# A two-helix minibinder on a DUF4440 domain

The binder covered a surface made of an exposed target helix, the loops beside it, and a hydrophobic pocket between helices and strands. The target was a DUF4440 domain-containing protein from unclassified Hyphomicrobiales, and the binder was a 64-residue minibinder with two helices and a short C-terminal loop.

Target sequence: MERSLLDCATAEIVERHEFFVRWYTDPSPDGAEFARSETAFDAEFVMVTPDGDAHGHAQVIEFLRGARGSADAGFRIAIEAVEPLWQGEDAILVGYVEAQQRDGLSTRRRSSALFVRSEAAPQGVAWRHLQETWLDMKT

Starting binder: MTQKEIDKEILKEIAIKFDEVIDRIKFLKERGLPGDEEEIERLKAELRELQREARRVAKDLHLF

Computed backbone of the complex, before any changes:
């Protein structure tokens, strides 16, 4: 039996955010590593940021390419509270919390991510949709 | 055009410039001539300036 969709998605969530930390903080990052990370995103991927802006696959990849080395050396991401929300035969919806430290500030966001089975993707699942909401106090 | 749309275009231009500088550094490292080390250090300083600009522009976009 293949790895469960939950195991694949959990590994992808963790590995991708570890890549973001390396990519955002390394002034001379490995371009082959970036190319492999591009395969993690489905061609129809959409991300909705905590501000409510929606970005398609090309926009997300262009952002990531331009953001290399764009964070301070203390930039950190921790992934918390990973849980399955729904699972089908070839797709899984996962919830998690992402804690960041950036520029000396701490933020947290709650994320809902849809993954689809993909043999081309590094962990066997590709990001299909991501929506995030701020967890800090908004009054 | 919104400020966020402007910022995304600026990041695209930064990415192009960053790649050009990286390719130049790779070229100089591969040929390995004496004296190239000073030019490589100048190019690395240019990369740091591009990264500072990217940091400024990317801060409010909240993509990852």
């Amino acid at each position: 039996m293949e790895r469960s969709l939950l195991d694949c998605a959990t590994a992808e969530i963790v590995e991708r955010h570890e890549f973001f930390v390396r990519w955002y903080t390394d002034p001379s990052p490995d371009g082959a590593e970036f190319a492999r990370s591009e395969t993690a995103f489905d061609a129809e991927f959409v991300m909705v940021t905590p501000d409510g802006d929606a970005h398609g696959h090309a926009q997300v990849i262009e952002f990531l390419r331009g953001a290399r080395g764009s964070a301070d050396a203390g930039f950190r991401i921790a992934i918390e509270a990973v849980e399955p929300l729904w699972q089908g035969e070839d797709a899984i919806l996962v919830g998690y919390v992402e804690a960041q430290q950036r520029d000396g500030l701490s933020t947290r966001r709650r994320s809902s991510a849809l993954f689809v089975r993909s043999e081309a993707a590094p962990q066997g699942v590709a990001w299909r949709h991501l929506q995030e909401t701020w967890l800090d106090m908004k009054t | 055009m919104t400020q966020k749309e402007i910022d995304k275009e600026i990041l695209k231009e930064i990415a192009i410039k960053f790649d050009e500088v990286i390719d130049r550094i790779k070229f100089l490292k591969e040929r390995g001539l004496p004296g190239d080390e000073e030019e490589i250090e100048r190019l690395k300083a240019e990369l740091r300036e591009l990264q500072r600009e990217a940091r400024r522009v990317a801060k409010d976009l909240h993509l990852f």

All structures were computed, and the effect of each swap was inferred from those predictions rather than measured. Each trial modified the best design so far, called the template.

## The C-terminal loop and adjoining helices

Trial 1, H62D/F64Y, had a much lower predicted affinity than the starting template, and no reliable pose emerged. In the binder's loop, H62 had hydrogen-bonded to target D51, while F64 sat among target F20, F41, F45, M47 and L130. An acid beside D51 or a hydroxyl in that oily pocket could each have been responsible.

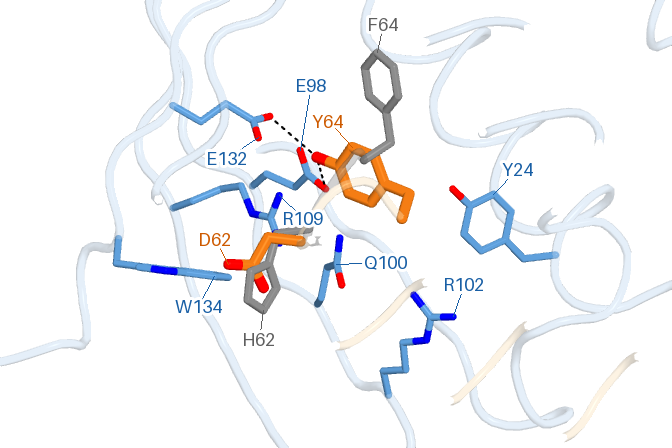
H62D/F64Y near target Y24, Q100, R109 and W134, with old side chains gray, new ones orange and target residues blue. In every panel, a dashed line is a polar contact in that particular model; the text counts only contacts that most of the models share.

With H62N alone, in trial 2, predicted binding stayed where it was. Asparagine reproduced histidine's hydrogen bond to target D51, backbone bond to R109 and packing on W134, although binder L63 lost its backbone bond to target Y24. A neutral polar group seemed adequate here, and the template was unchanged.

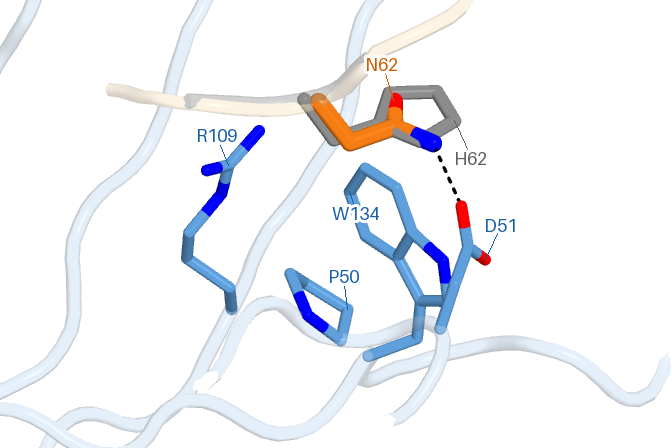
H62N beside target P50, D51, R109 and W134.

Modelling D60N/L63F in trial 3 suggested better binding, and both swaps were carried forward. Binder position 60, in helix 2, only grazed target D51 before and after. The new ring at 63 kept leucine's packing on target T49, H55 and F63, trading contacts with M47 and Y24 for V60. Binder H62 and F64 also gained packing on target D51 and L64, respectively. Either a snugger loop or one less acid near D51 might have helped.

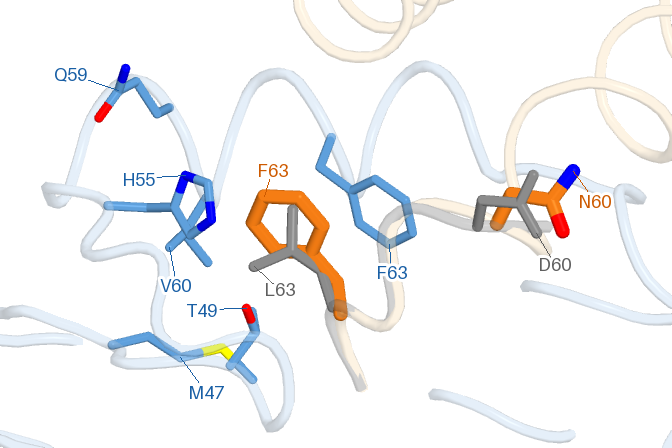
D60N/L63F with target M47, T49, H55, V60 and F63.

In trial 4, L11K/L61F was expected to bind far more weakly than the template and yielded no dependable pose. Both binder leucines, one in each helix, had packed on target F63, and L11 also on G66. Burying a charge or crowding in another ring could have disrupted this patch.

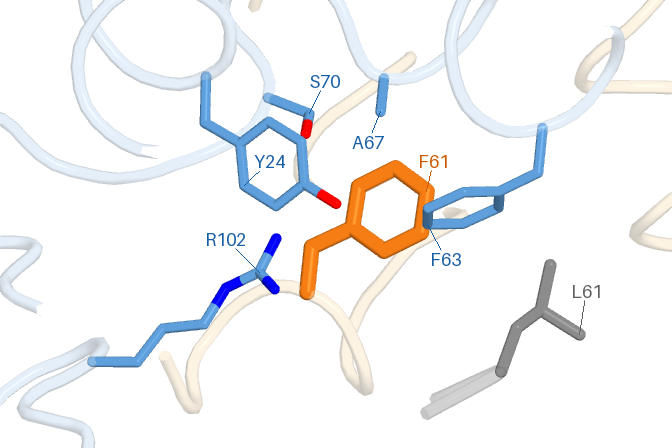
L61F, overlaid on the template's pose, near target Y24, F63 and A67.

## Charges on helix 1 and loop position 63

Computed binding for D19Q, in trial 5, seemed much weaker, and the binder could not be placed with confidence. D19, on helix 1, had formed salt bridges with target R65 and R68. Glutamine can hydrogen-bond but carries no charge, so the acid probably mattered beside these arginines.

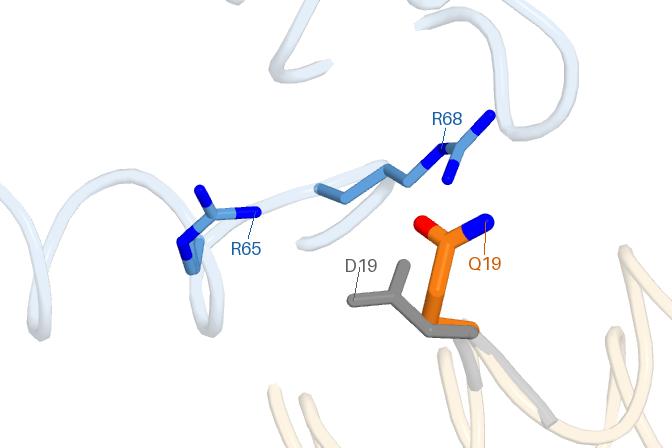
D19Q, overlaid on the template's pose, facing target R65 and R68.

Trial 6, D19E/F63I, had a predicted affinity similar to the template's and was not adopted. The longer acid kept the salt bridge to target R68 but not R65. Isoleucine still packed on target H55, V60 and F63, losing T49 while restoring the backbone bond to Y24. Retaining charge at one site and hydrophobicity at the other apparently sufficed, though opposing effects could have cancelled.

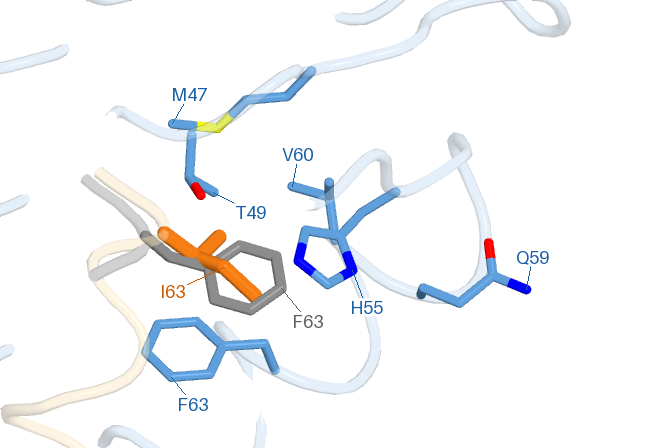
F63I among target T49, H55, V60 and F63.

With F63S, in trial 7, predicted binding fell sharply and no credible pose remained. Serine is small and polar, and presumably could not cover target T49, H55, V60 and F63 as the binder's phenylalanine had. Leucine and isoleucine had both held a pose, pointing to a need for hydrophobic bulk.

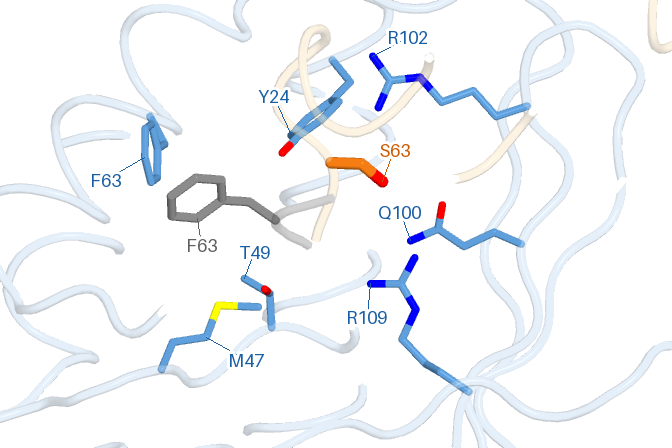
F63S near target Y24, M47, T49 and F63.

Modelling K12E in trial 8 suggested poorer binding. The helix 1 lysine had lain against target E62, so the swap brought two negative charges together, and binder D19 also lost its salt bridge to target R65. Repulsion was the likeliest cause.

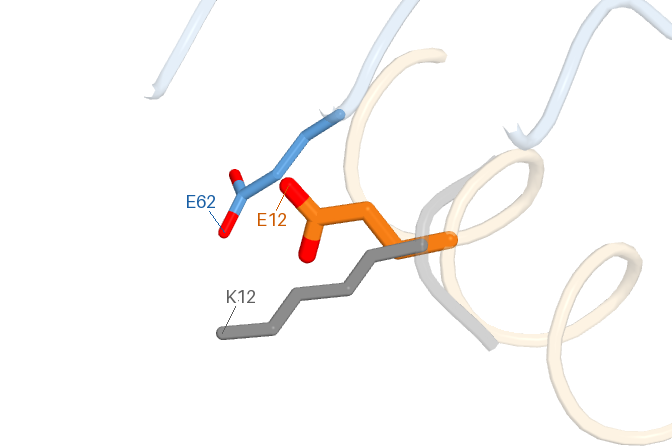
K12E next to target E62.

## Both helices against the target's helix and loops

For Q51I, in trial 9, binding was expected to be on par with the template's. Isoleucine, in helix 2, packed on target P27 and G69 just as glutamine had, suggesting that this contact did not need the amide. Binder D19 again lost its bridge to target R65, here without evident cost. The template kept Q51.

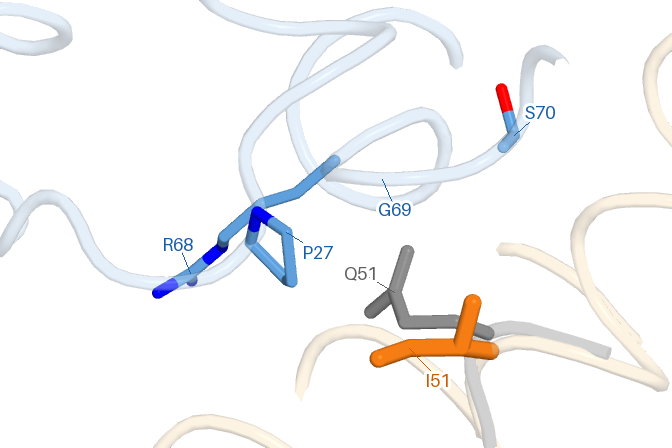
Q51I against target P27, R68, G69 and S70.

Computed binding for F18Q/A58I, in trial 10, was much stronger, and this variant became the template. On helix 1, F18 had packed on target P27 and R68, whereas Q18 hydrogen-bonded to the backbone of G66. On helix 2, I58 kept alanine's contact with target F63 and also reached A67. Binder I22 gained packing on target R68 and Q51 a bond to the P27 backbone, while L61, H62 and F64 each lost a contact. Both the new polar bond and fuller packing were plausible contributors, but neither swap was tested alone.

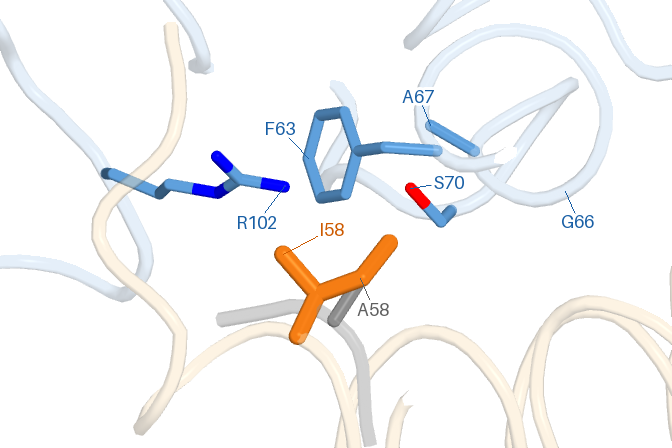
A58I beside target F63, G66, A67 and S70.

Trial 11, A15L/Q51K, had a far lower predicted affinity and no trustworthy pose. Binder A15 had packed on target R65, possibly leaving too little room for leucine. Q51K removed the amide bonded to target P27 and introduced a positive charge near R68. Either could explain the loss.

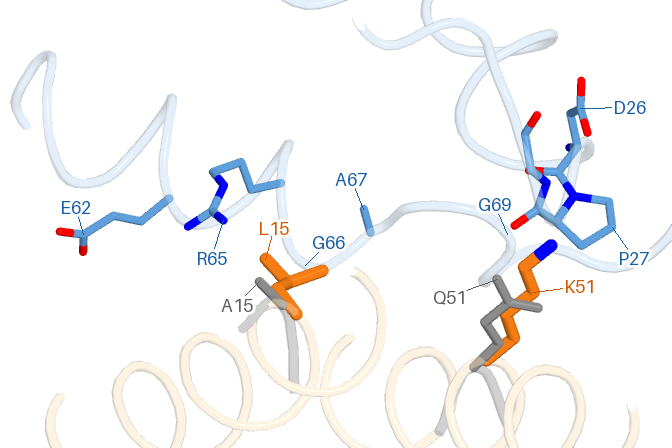
A15L/Q51K, overlaid on the template's pose, near target P27, E62, R65 and G69.

## The hydrophobic pocket and the end of helix 2

With I22M/F64E, in trial 12, predicted binding worsened greatly and the model settled on no convincing pose. Binder I22 had rested on target R68, and F64 had occupied the hydrophobic pocket. Burying a carboxylate there seemed the likelier problem, since methionine is a conservative replacement, but the swaps were not separated.

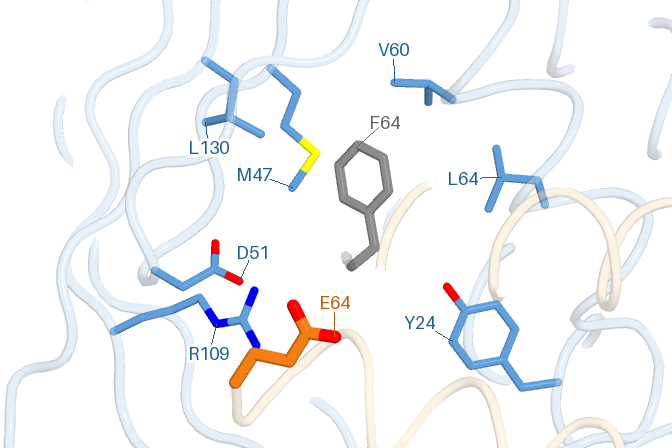
F64E, overlaid on the template's pose, among target Y24, M47, V60 and L130.

Modelling L61Y in trial 13 suggested weaker binding. In this template, L61 only brushed target T49, D51 and F63. Tyrosine packed on target F63 and binder H62 gained contact with P50, but the binder's own F63 lost target V60. The larger ring may have nudged the loop out of its preferred seat.

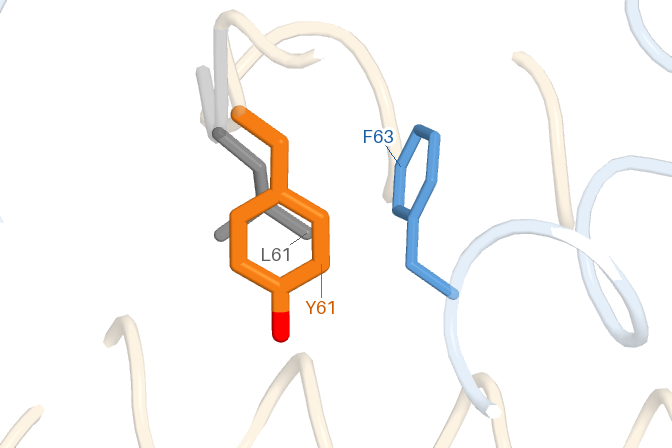
L61Y beside target F63.

## The middle of helix 1 and the interface rim

In trial 14, A15G was expected to bind more strongly than the template, and it was carried forward. Alanine had packed on target R65, whereas glycine made only glancing contact with R65 and G66. The contacts did not explain the gain, although removing the methyl group may have eased a tight fit between the helices.

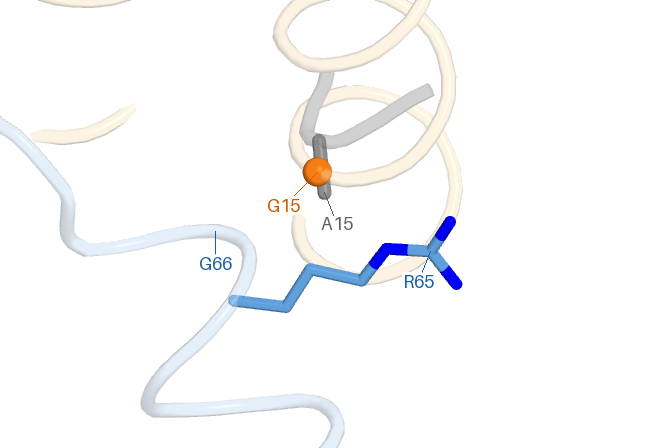
A15G opposite target R65 and G66.

Computed binding for I16M/F64Y, in trial 15, seemed weaker. Binder I16 had scarcely met target R65, and methionine made no lasting contact. Y64 packed on target Y24 but lost phenylalanine's pocket contacts, while binder K8 lost target H55 and Q18 its bond to the R68 backbone. A hydroxyl ill suited to the pocket would fit both this result and trial 1, though each included a second swap.

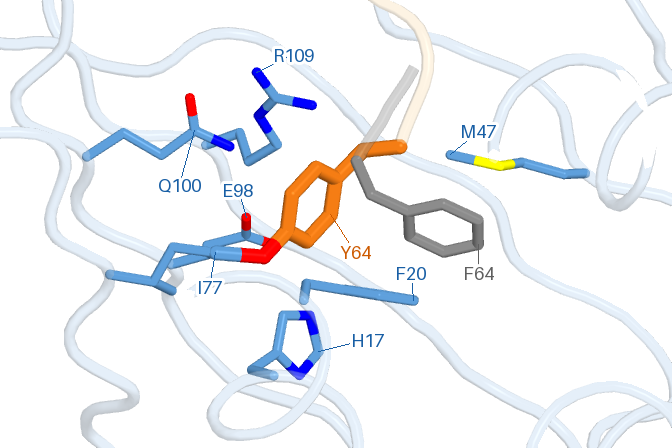
F64Y near target H17, F20, M47 and Q100.

Trial 16, Q18Y, had a lower predicted affinity than the template. Glutamine had hydrogen-bonded to the backbone of target G66 and R68. Tyrosine still packed on R68 but bonded to the backbone of P27 instead. A flexible amide appeared better matched than a ring to the end of this target helix.

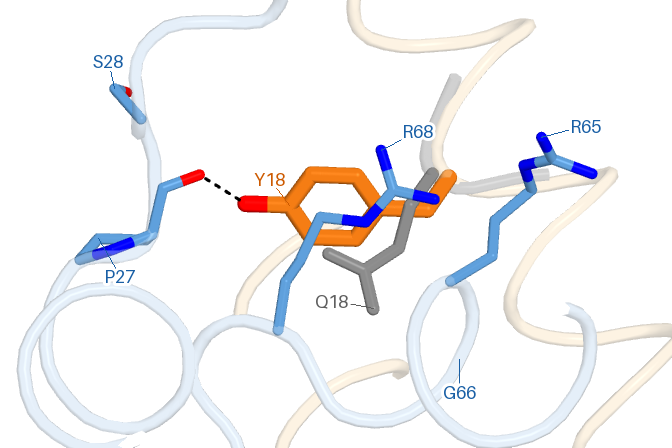
Q18Y among target P27, R65, G66 and R68.

With I22E, in trial 17, predicted binding was essentially unchanged, so I22 was retained. The helix 1 residue exchanged packing on target R68 for a hydrogen bond to S28, and binder D19 gained packing on target R65. This rim position seemed to accept either chemistry.

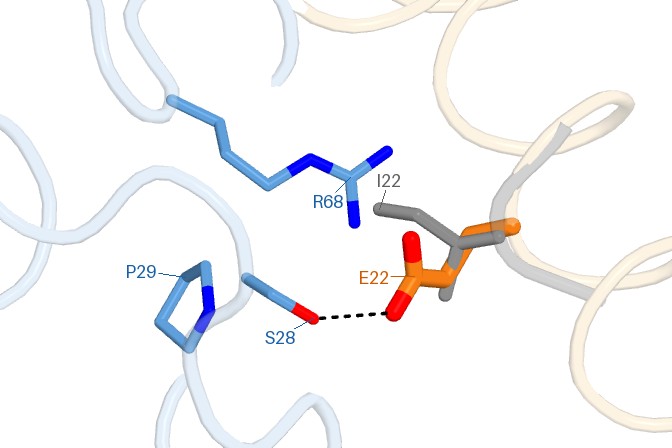
I22E near target S28, P29 and R68.

Modelling I14M/R55E in trial 18 suggested poorer binding. Binder I14 had only skimmed target G66, and methionine held no steady contact. On helix 2, R55 had packed on target S70 and D72 and formed a salt bridge with D103. Glutamate kept only the S70 packing and put its negative charge near D103, while helix 1 contacts around target R68 rearranged. Charge reversal was the more plausible cause, though it was not isolated.

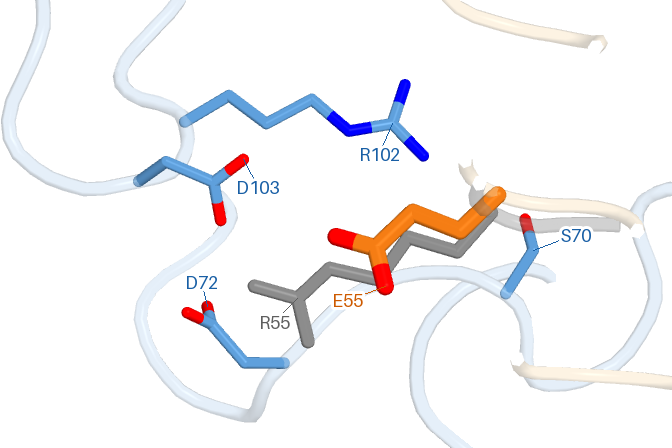
R55E with target S70, D72, R102 and D103.

## The overall interface

The best design came from trial 14 and carried A15G, F18Q, A58I, D60N and L63F. It had a confidently modelled interface and was predicted to bind far better than the starting design.

Final binder: MTQKEIDKEILKEIGIKQDEVIDRIKFLKERGLPGDEEEIERLKAELRELQREARRVIKNLHFF

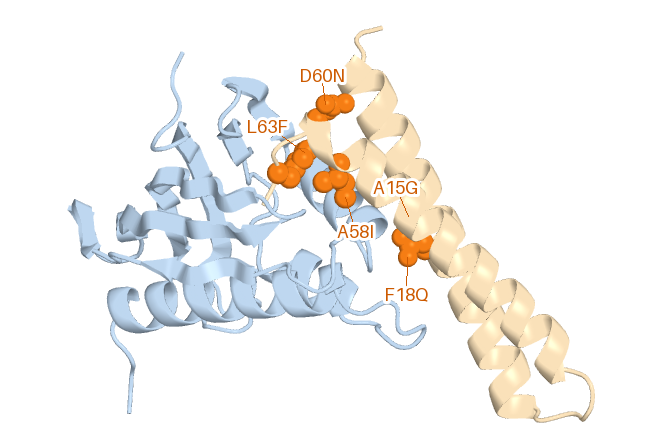
The final complex, with the target pale blue, the binder pale orange and side chains that differ from the start as orange spheres.

The predictions favored a hydrophobic centre, with binder F64 in the pocket around target F20, F41, F45, M47 and L130, and a bulky nonpolar residue at binder 63 against target H55, V60 and F63. Binder L11 and I58 covered target F63, and histidine or asparagine suited binder 62. Along helix 1, they favored glycine at 15 and glutamine at 18, bonded to the target backbone at G66 and R68.

Around this centre, the models favored complementary charges: binder K12 facing target E62, an acid at 19 near target R65 and R68, and R55 facing target D103. Binder K4, paired with target D51 and D53, and K8, on target H55, were never varied. Binder 22 and 51 each tolerated a polar or a hydrophobic residue.

The predictions disfavored an acid at binder 12, glutamine at 19, serine at 63, and tyrosine at 18 or 61. Evidence from paired swaps also argued, less firmly, against polar groups at 64, bulk at 15, lysine at 11 or 51, and acids at 55 or 62.